Designing a nanobody against an archaeal toxin-antitoxin protein

An arginine projects from a helix of our target, within reach of all three binding loops of the starting nanobody. The target is an archaeal protein, the cytotoxic translational repressor of a toxin-antitoxin stability system. Every structure and binding outcome here comes from computation rather than experiment.

The target sequence: MSYNVLIAADAREYVSVLDEKSTRIVKENLRKLADDPYPRPKSGSGDQEKVVVDGEEIYRLHIGRTHTAFYDVLEGENEVRVVEIMDIDEAHRRYD

The starting nanobody: EVQLVESGGGLVQAGGSLRLSCVASGIIKELSLLAWYRQPPGNERDWVATIMLDFTIYADSVKGRFTVSRDNAKNTLYLQMNSLEPEDTATYYCWDQDRRIWGQGTLVTVSS

Here is the predicted structure of the unmutated complex.
């Protein structure tokens, strides 16, 4: 089962300014969304979760201890749409 | 208005290789997200591969056999297809996420 991962322009800009190590880690984690974008409590890694942001359900992916990606899954299109990527401190300030 | 034009399709025997090109008539930004899709005869369009800068992802069915790449100086996206199988027979389309445009397609036929 494969999903295309569509990355919003702002999220692409975030990745474009990271150092080489951080870029590699983010890319590796985003590739996992193509294989399985859903949280799996028993068999998953525990880094994906469904959350409520401003009254709407969205998915969150923790990438290492420093980055967080927010994404939607459009099952009818077999697409994952990464809407934002930010550092974990910014994510806490905006969504917690 | 930007157009995408695919080329390089043709008839090839199983196990063979082809290289597809997608040339954009306008500027493709360095951060553009570009993709290859394919539509097998009588079926829906399926995602094949995506590229943004050097970030690449592939559908499971083509992983290890296909390589997507781009040449920014030529506004061109490539798909190198190796170890082709009859199941790879399809019209191949390139896609620009920002502009939401498709190319016209190039037909690849893989014979057994």

Numbering runs sequentially along each chain, without an antibody scheme. That arginine is target R12. Beside it lies a strand bearing target N4, V5, L6 and I7, while target K27, L30 and R31 present a helical face to the binder's CDR2 loop. Each round makes replacements in the best nanobody so far, the template.

Does the I57F variant bind more tightly or more loosely than the starting design? Neither; it is predicted to bind about as well. The CDR2 isoleucine rests against target V5 and R31, and phenylalanine also reaches L30 and A34. The wider contact brings no clear gain, perhaps because framework contacts with target S2 shift too. The template stays.

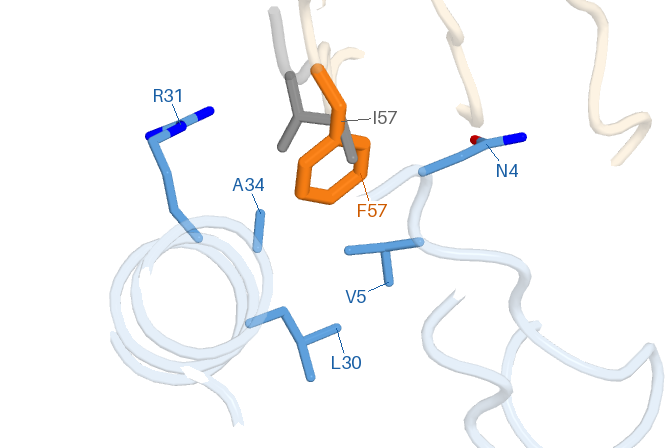
I57F, with the old side chain gray, the new one orange, and target V5, L30, R31 and A34 blue. The close-ups each come from a single predicted structure, whose polar contacts are dashed; some don't hold up in repeat predictions, and the text doesn't count them.

How does M52D change affinity? It is predicted to lower it sharply. The CDR2 methionine lies against target R12, but with aspartate no reliable binding arrangement emerges. An acid beside arginine sounds attractive, yet this spot probably needs nonpolar bulk along the arginine's hydrocarbon stem.

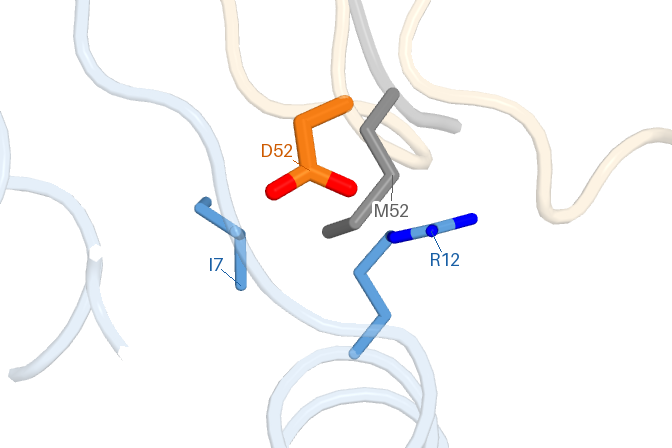
M52D laid onto the template's pose, near target I7 and R12.

Does D54E+A59Q+Q97N compromise recognition? Yes, severely, in the model. In the template, binder D54 forms a salt bridge with target K27, binder A59 grazes target S2, and binder Q97 meets target L6. The variant cannot be placed with confidence, and we cannot single out a culprit.

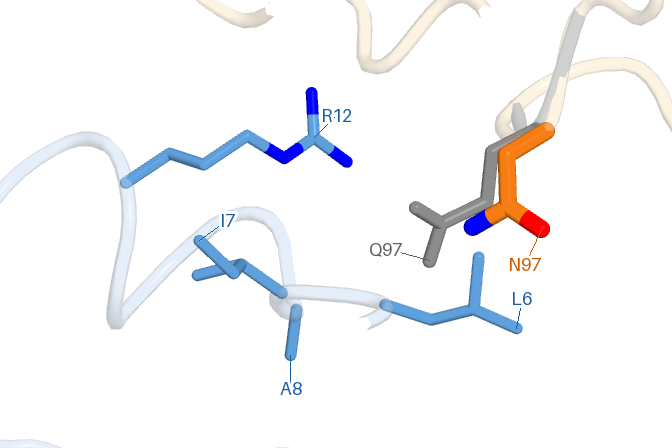
Q97N laid onto the template's pose, near target L6, I7 and R12.

In what direction would L33F+M52D+Q97Y move binding? Steeply downward, by prediction. L33 in CDR1 normally nestles against target L6, I7 and R12, but this variant has no dependable pose. M52D was damaging enough alone, so we learn little about either aromatic replacement.

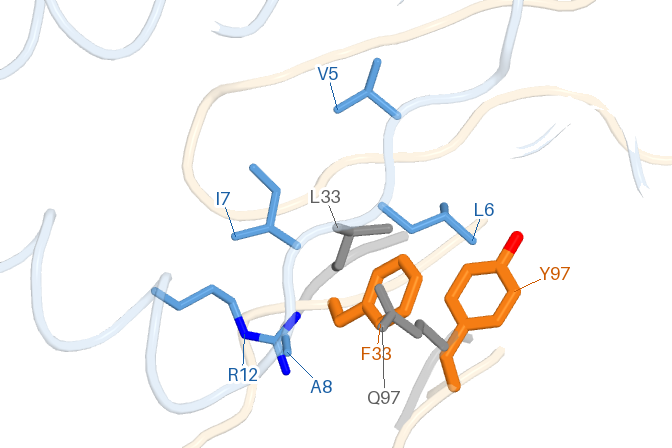
L33F and Q97Y, near target L6, I7 and R12.

What does Q97T do to the bound state? The modelled complex is greatly destabilised. Glutamine in CDR3 leans on target L6, whereas threonine leaves the whole placement uncertain. A short, branched side chain may lack the reach this position needs.

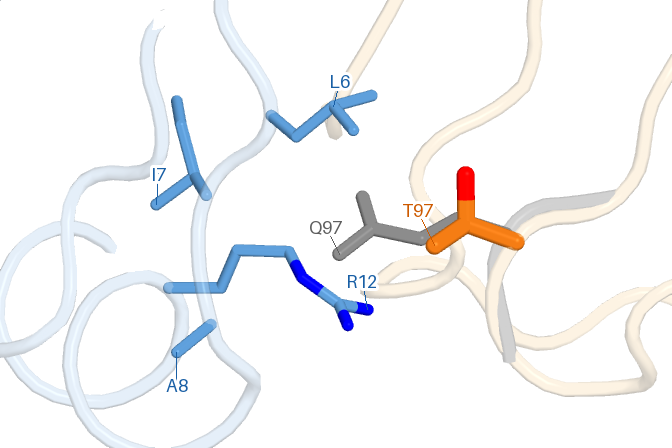
Q97T laid onto the template's pose, near target L6, I7 and A8.

Does L31H outperform the template? No, their predicted binding is alike. Like leucine, this CDR1 histidine touches target E13 and S16 and makes a backbone hydrogen bond to R12. It adds a hydrogen bond to target E13 and packing on R12, but losses elsewhere, including packing on target L6 and R31, may offset these. We keep leucine.

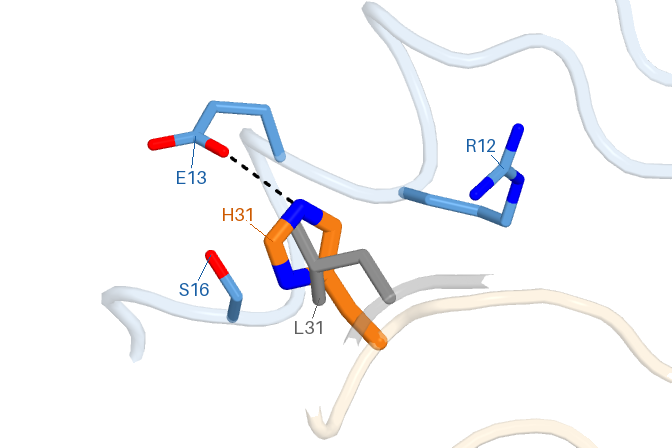
L31H, near target R12, E13 and S16.

Would L33Y+D54N+I57S hold the target more tightly or more loosely? Far more loosely, the prediction says, with no convincing complex. Tyrosine may crowd the space by target I7, asparagine removes the charge facing target K27, and serine gives up nonpolar bulk beside target V5. Any of these could contribute.

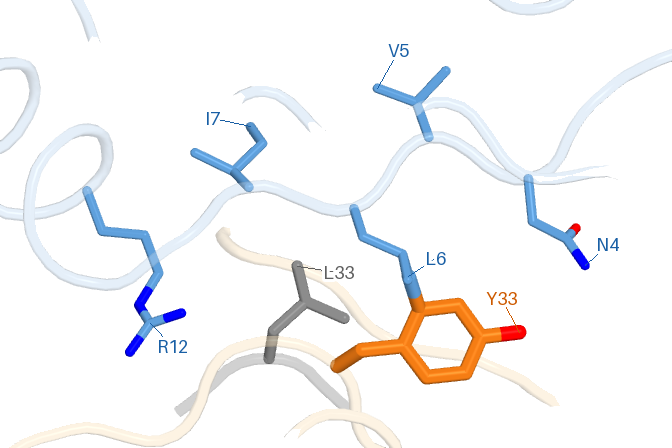
L33Y, near target L6, I7 and R12.

What happens to affinity with L31M+L53N+D54L? Predicted affinity falls a long way, and no clear pose remains. Binder L31 had lain along target E13 and S16, while binder L53 only brushed S16. Losing the acid that pairs with target K27 is a plausible cause, though it is not isolated here. The starting design remains our template.

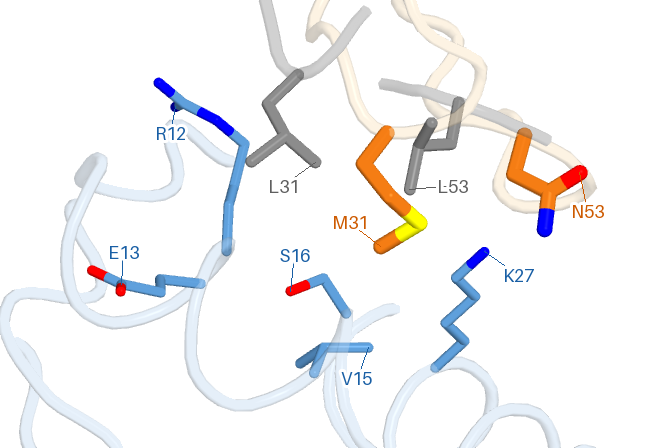
L31M and L53N, near target R12, E13, S16 and K27.

Does L33S+M52F+I57F compromise recognition? No, predicted recognition improves, and this becomes the template. The small binder S33 lets go of target L6 and I7 but still touches R12. Binder F52 covers target I7 as well as R12, and binder F57 adds target I7 and L30 to V5 and R31. Since I57F alone changed little, the rings may work together, perhaps using room the serine frees.

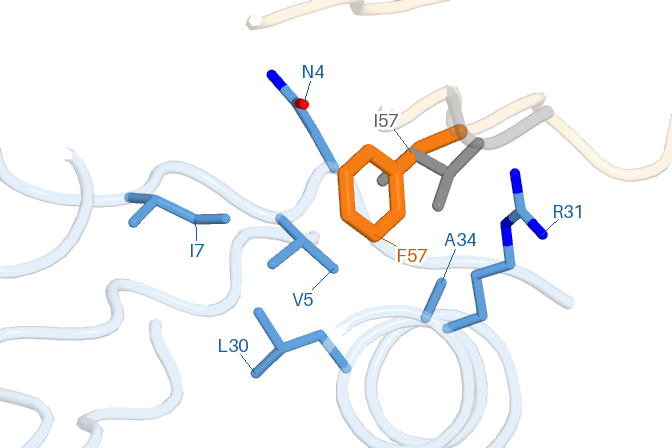
I57F, near target V5, I7, L30 and R31.

Which way would S32P+S33D+F57R move binding? Far downward, according to the model, which finds no trustworthy pose. Binder S32 and S33 had sat by target R12, where proline might distort CDR1 and aspartate might be costly to bury. Arginine also puts a charge where the ring met target V5, I7 and L30. These effects cannot be separated.

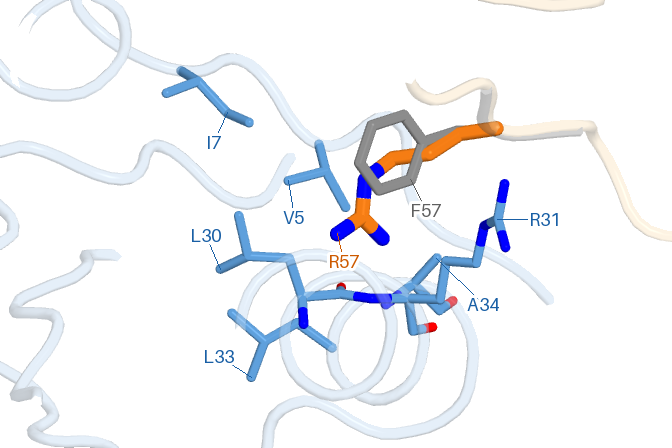
F57R laid onto the template's pose, near target V5, I7, L30 and R31.

How would you describe the effect of L31D+D54W+F55Q on the bound state? It is strongly destabilised in the prediction, leaving no settled arrangement. In this template, binder F55 lies against target V15, T23, V26, K27 and L30, a largely nonpolar patch that probably suits glutamine poorly. The variant also removes the acid facing target K27 and places one near target E13.

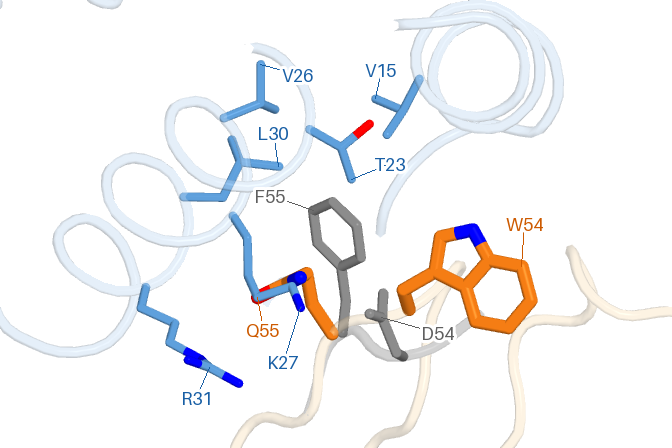
F55Q and D54W laid onto the template's pose, near target V15, V26, K27 and L30.

Does S32E bind better than the template? No, they are expected to perform alike. Serine and glutamate both merely skim target R12, so the added charge finds no salt bridge. The template is unchanged.

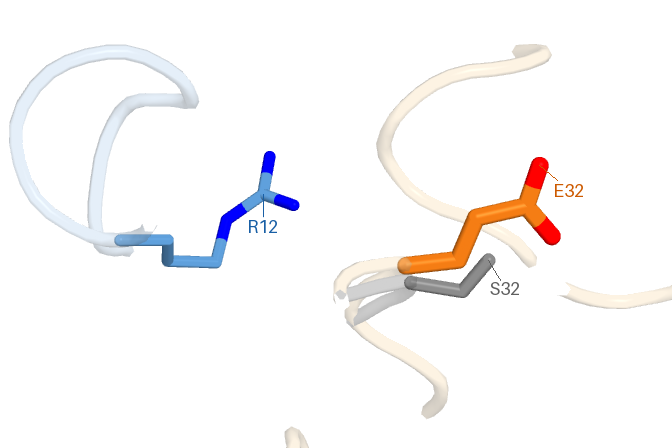
S32E, near target R12.

Is the grip of K29D+F55L+T56L tighter or looser? Looser, by prediction. Binder position 29 has no lasting contact before or after. Binder L55 touches target K27 and R31 in place of the ring's broader patch, and replacing binder T56 removes its hydrogen bonds to target R31. Either CDR2 change could matter, and we keep the template.

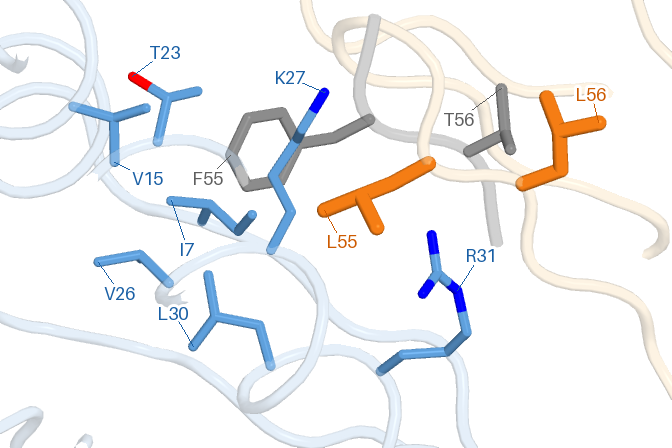
F55L and T56L, near target V15, V26, K27 and R31.

How does S32E+L53D+F55L change affinity? It raises predicted affinity, and all three replacements enter the template. Binder position 53 trades packing on target S16 for a salt bridge with K27. Binder L55 again meets target K27 and R31, binder E32 stays peripheral, and binder S33 now hydrogen-bonds to the backbone of target I7. The new charge pair is a likely contributor, although it is never tested alone. F55L evidently can be accommodated, which casts suspicion on T56L in the previous round.

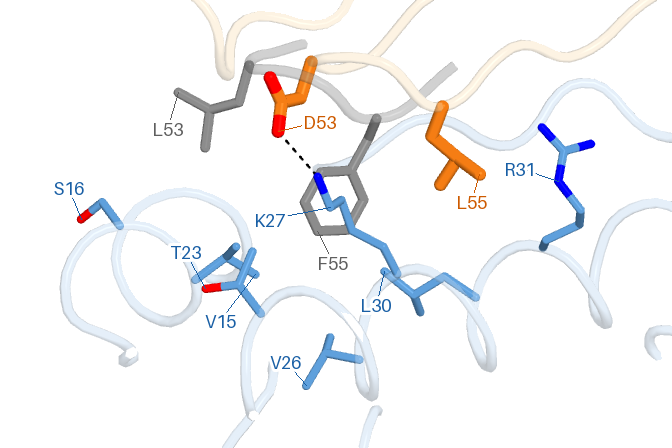
F55L and L53D, near target S16, K27 and R31.

Does S33Q+F52G+L55F compromise recognition? Yes, predicted recognition suffers badly, and the binder's placement becomes unreliable. Glycine strips away the ring covering target I7 and R12, and glutamine may not fit where serine bonds to the target backbone. Earlier templates carried F55, so its return seems the least likely cause.

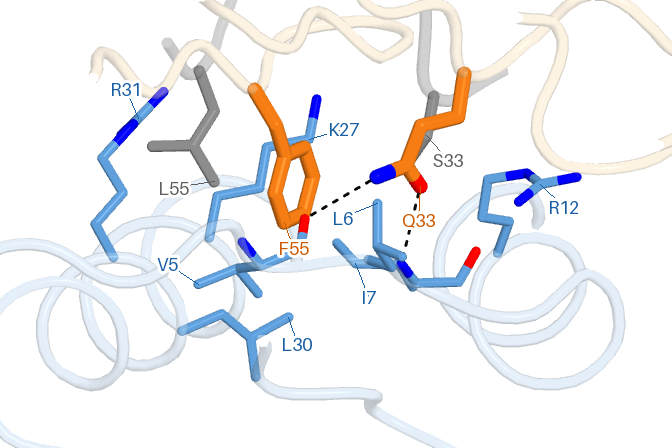
L55F and S33Q, near target I7, R12, K27 and R31.

In what direction, if any, does D54S move binding? Downward, in the computation, so aspartate stays. Serine still hydrogen-bonds to target K27, but this position's salt bridge goes, as does the bond from binder S33 to target I7. Charge here appears valuable even with binder D53 next door.

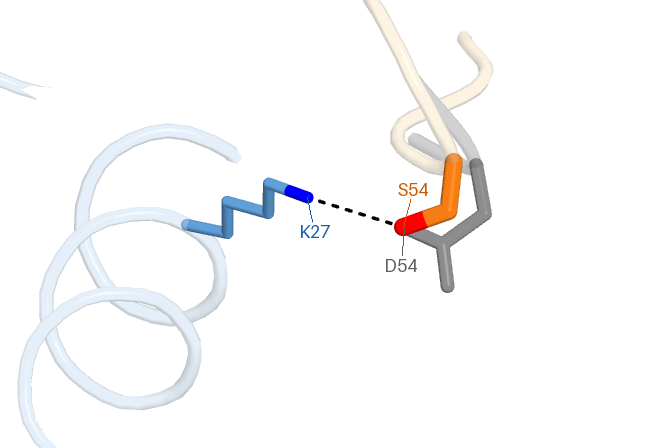
D54S, near target K27.

What is the impact of Q97Y on the bound state? The modelled complex is stabilised, and tyrosine is carried forward. Glutamine reached target L6, while the ring lies against both L6 and I7. Its length and flat surface probably suit this nonpolar strand, consistent with threonine's poor showing. Its earlier appearance, in another template and alongside M52D, gave no hint of this.

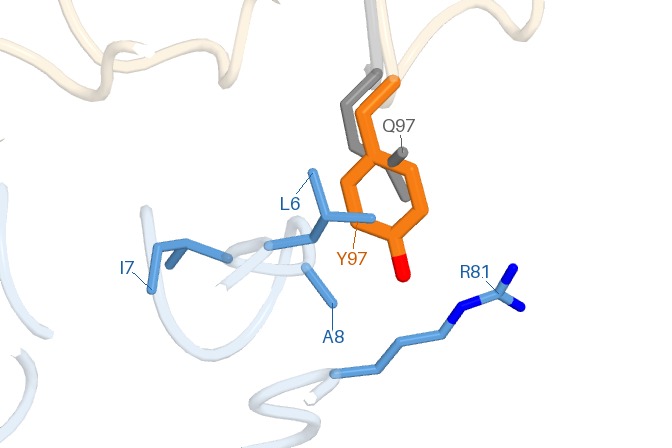
Q97Y, near target L6, I7, A8 and R81.

This variant is the best design overall, predicted to bind far better than the start and with a confidently modelled interface. It carries S32E+L33S+M52F+L53D+F55L+I57F+Q97Y.

Its sequence: EVQLVESGGGLVQAGGSLRLSCVASGIIKELESLAWYRQPPGNERDWVATIFDDLTFYADSVKGRFTVSRDNAKNTLYLQMNSLEPEDTATYYCWDYDRRIWGQGTLVTVSS

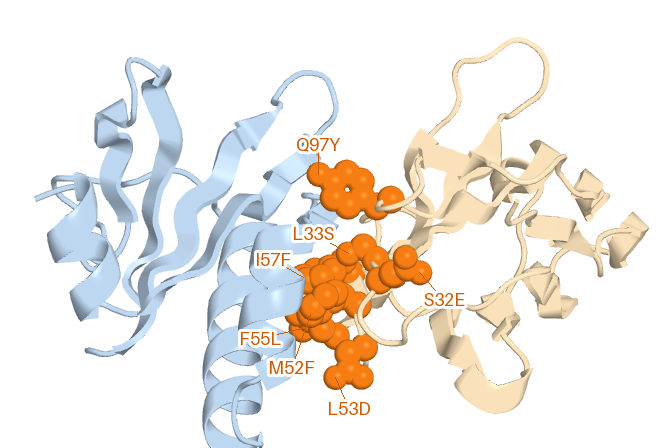
The whole final complex, with the target pale blue, the binder pale orange, and side chains that differ from the start as orange spheres.

So what does this target want? The predictions favor aromatic side chains along its nonpolar strand: binder F52 against target I7 and the neighbouring R12, binder F57 against target V5 and nearby A34, and binder Y97 against target L6 and I7. A small serine at binder position 33 accompanies them and bonds to the strand's backbone. They also favor acids at binder positions 53 and 54, facing target K27.

Other contacts persist from the start without being tested individually. Binder Y37, W47 and T50 hydrogen-bond to target N4, binder T56 makes a backbone hydrogen bond to target R31, and binder D98 pairs with target R12. Binder positions 31 and 32 allow some variation, and position 55 can hold leucine or phenylalanine.

The predictions argue against aspartate at binder position 52, a short side chain at 97, and loss of the charge at 54. Less directly, they discourage polar replacements at 55 and 57 and bulky ones at 33. An acid appears to help where it can form a salt bridge without displacing important nonpolar packing.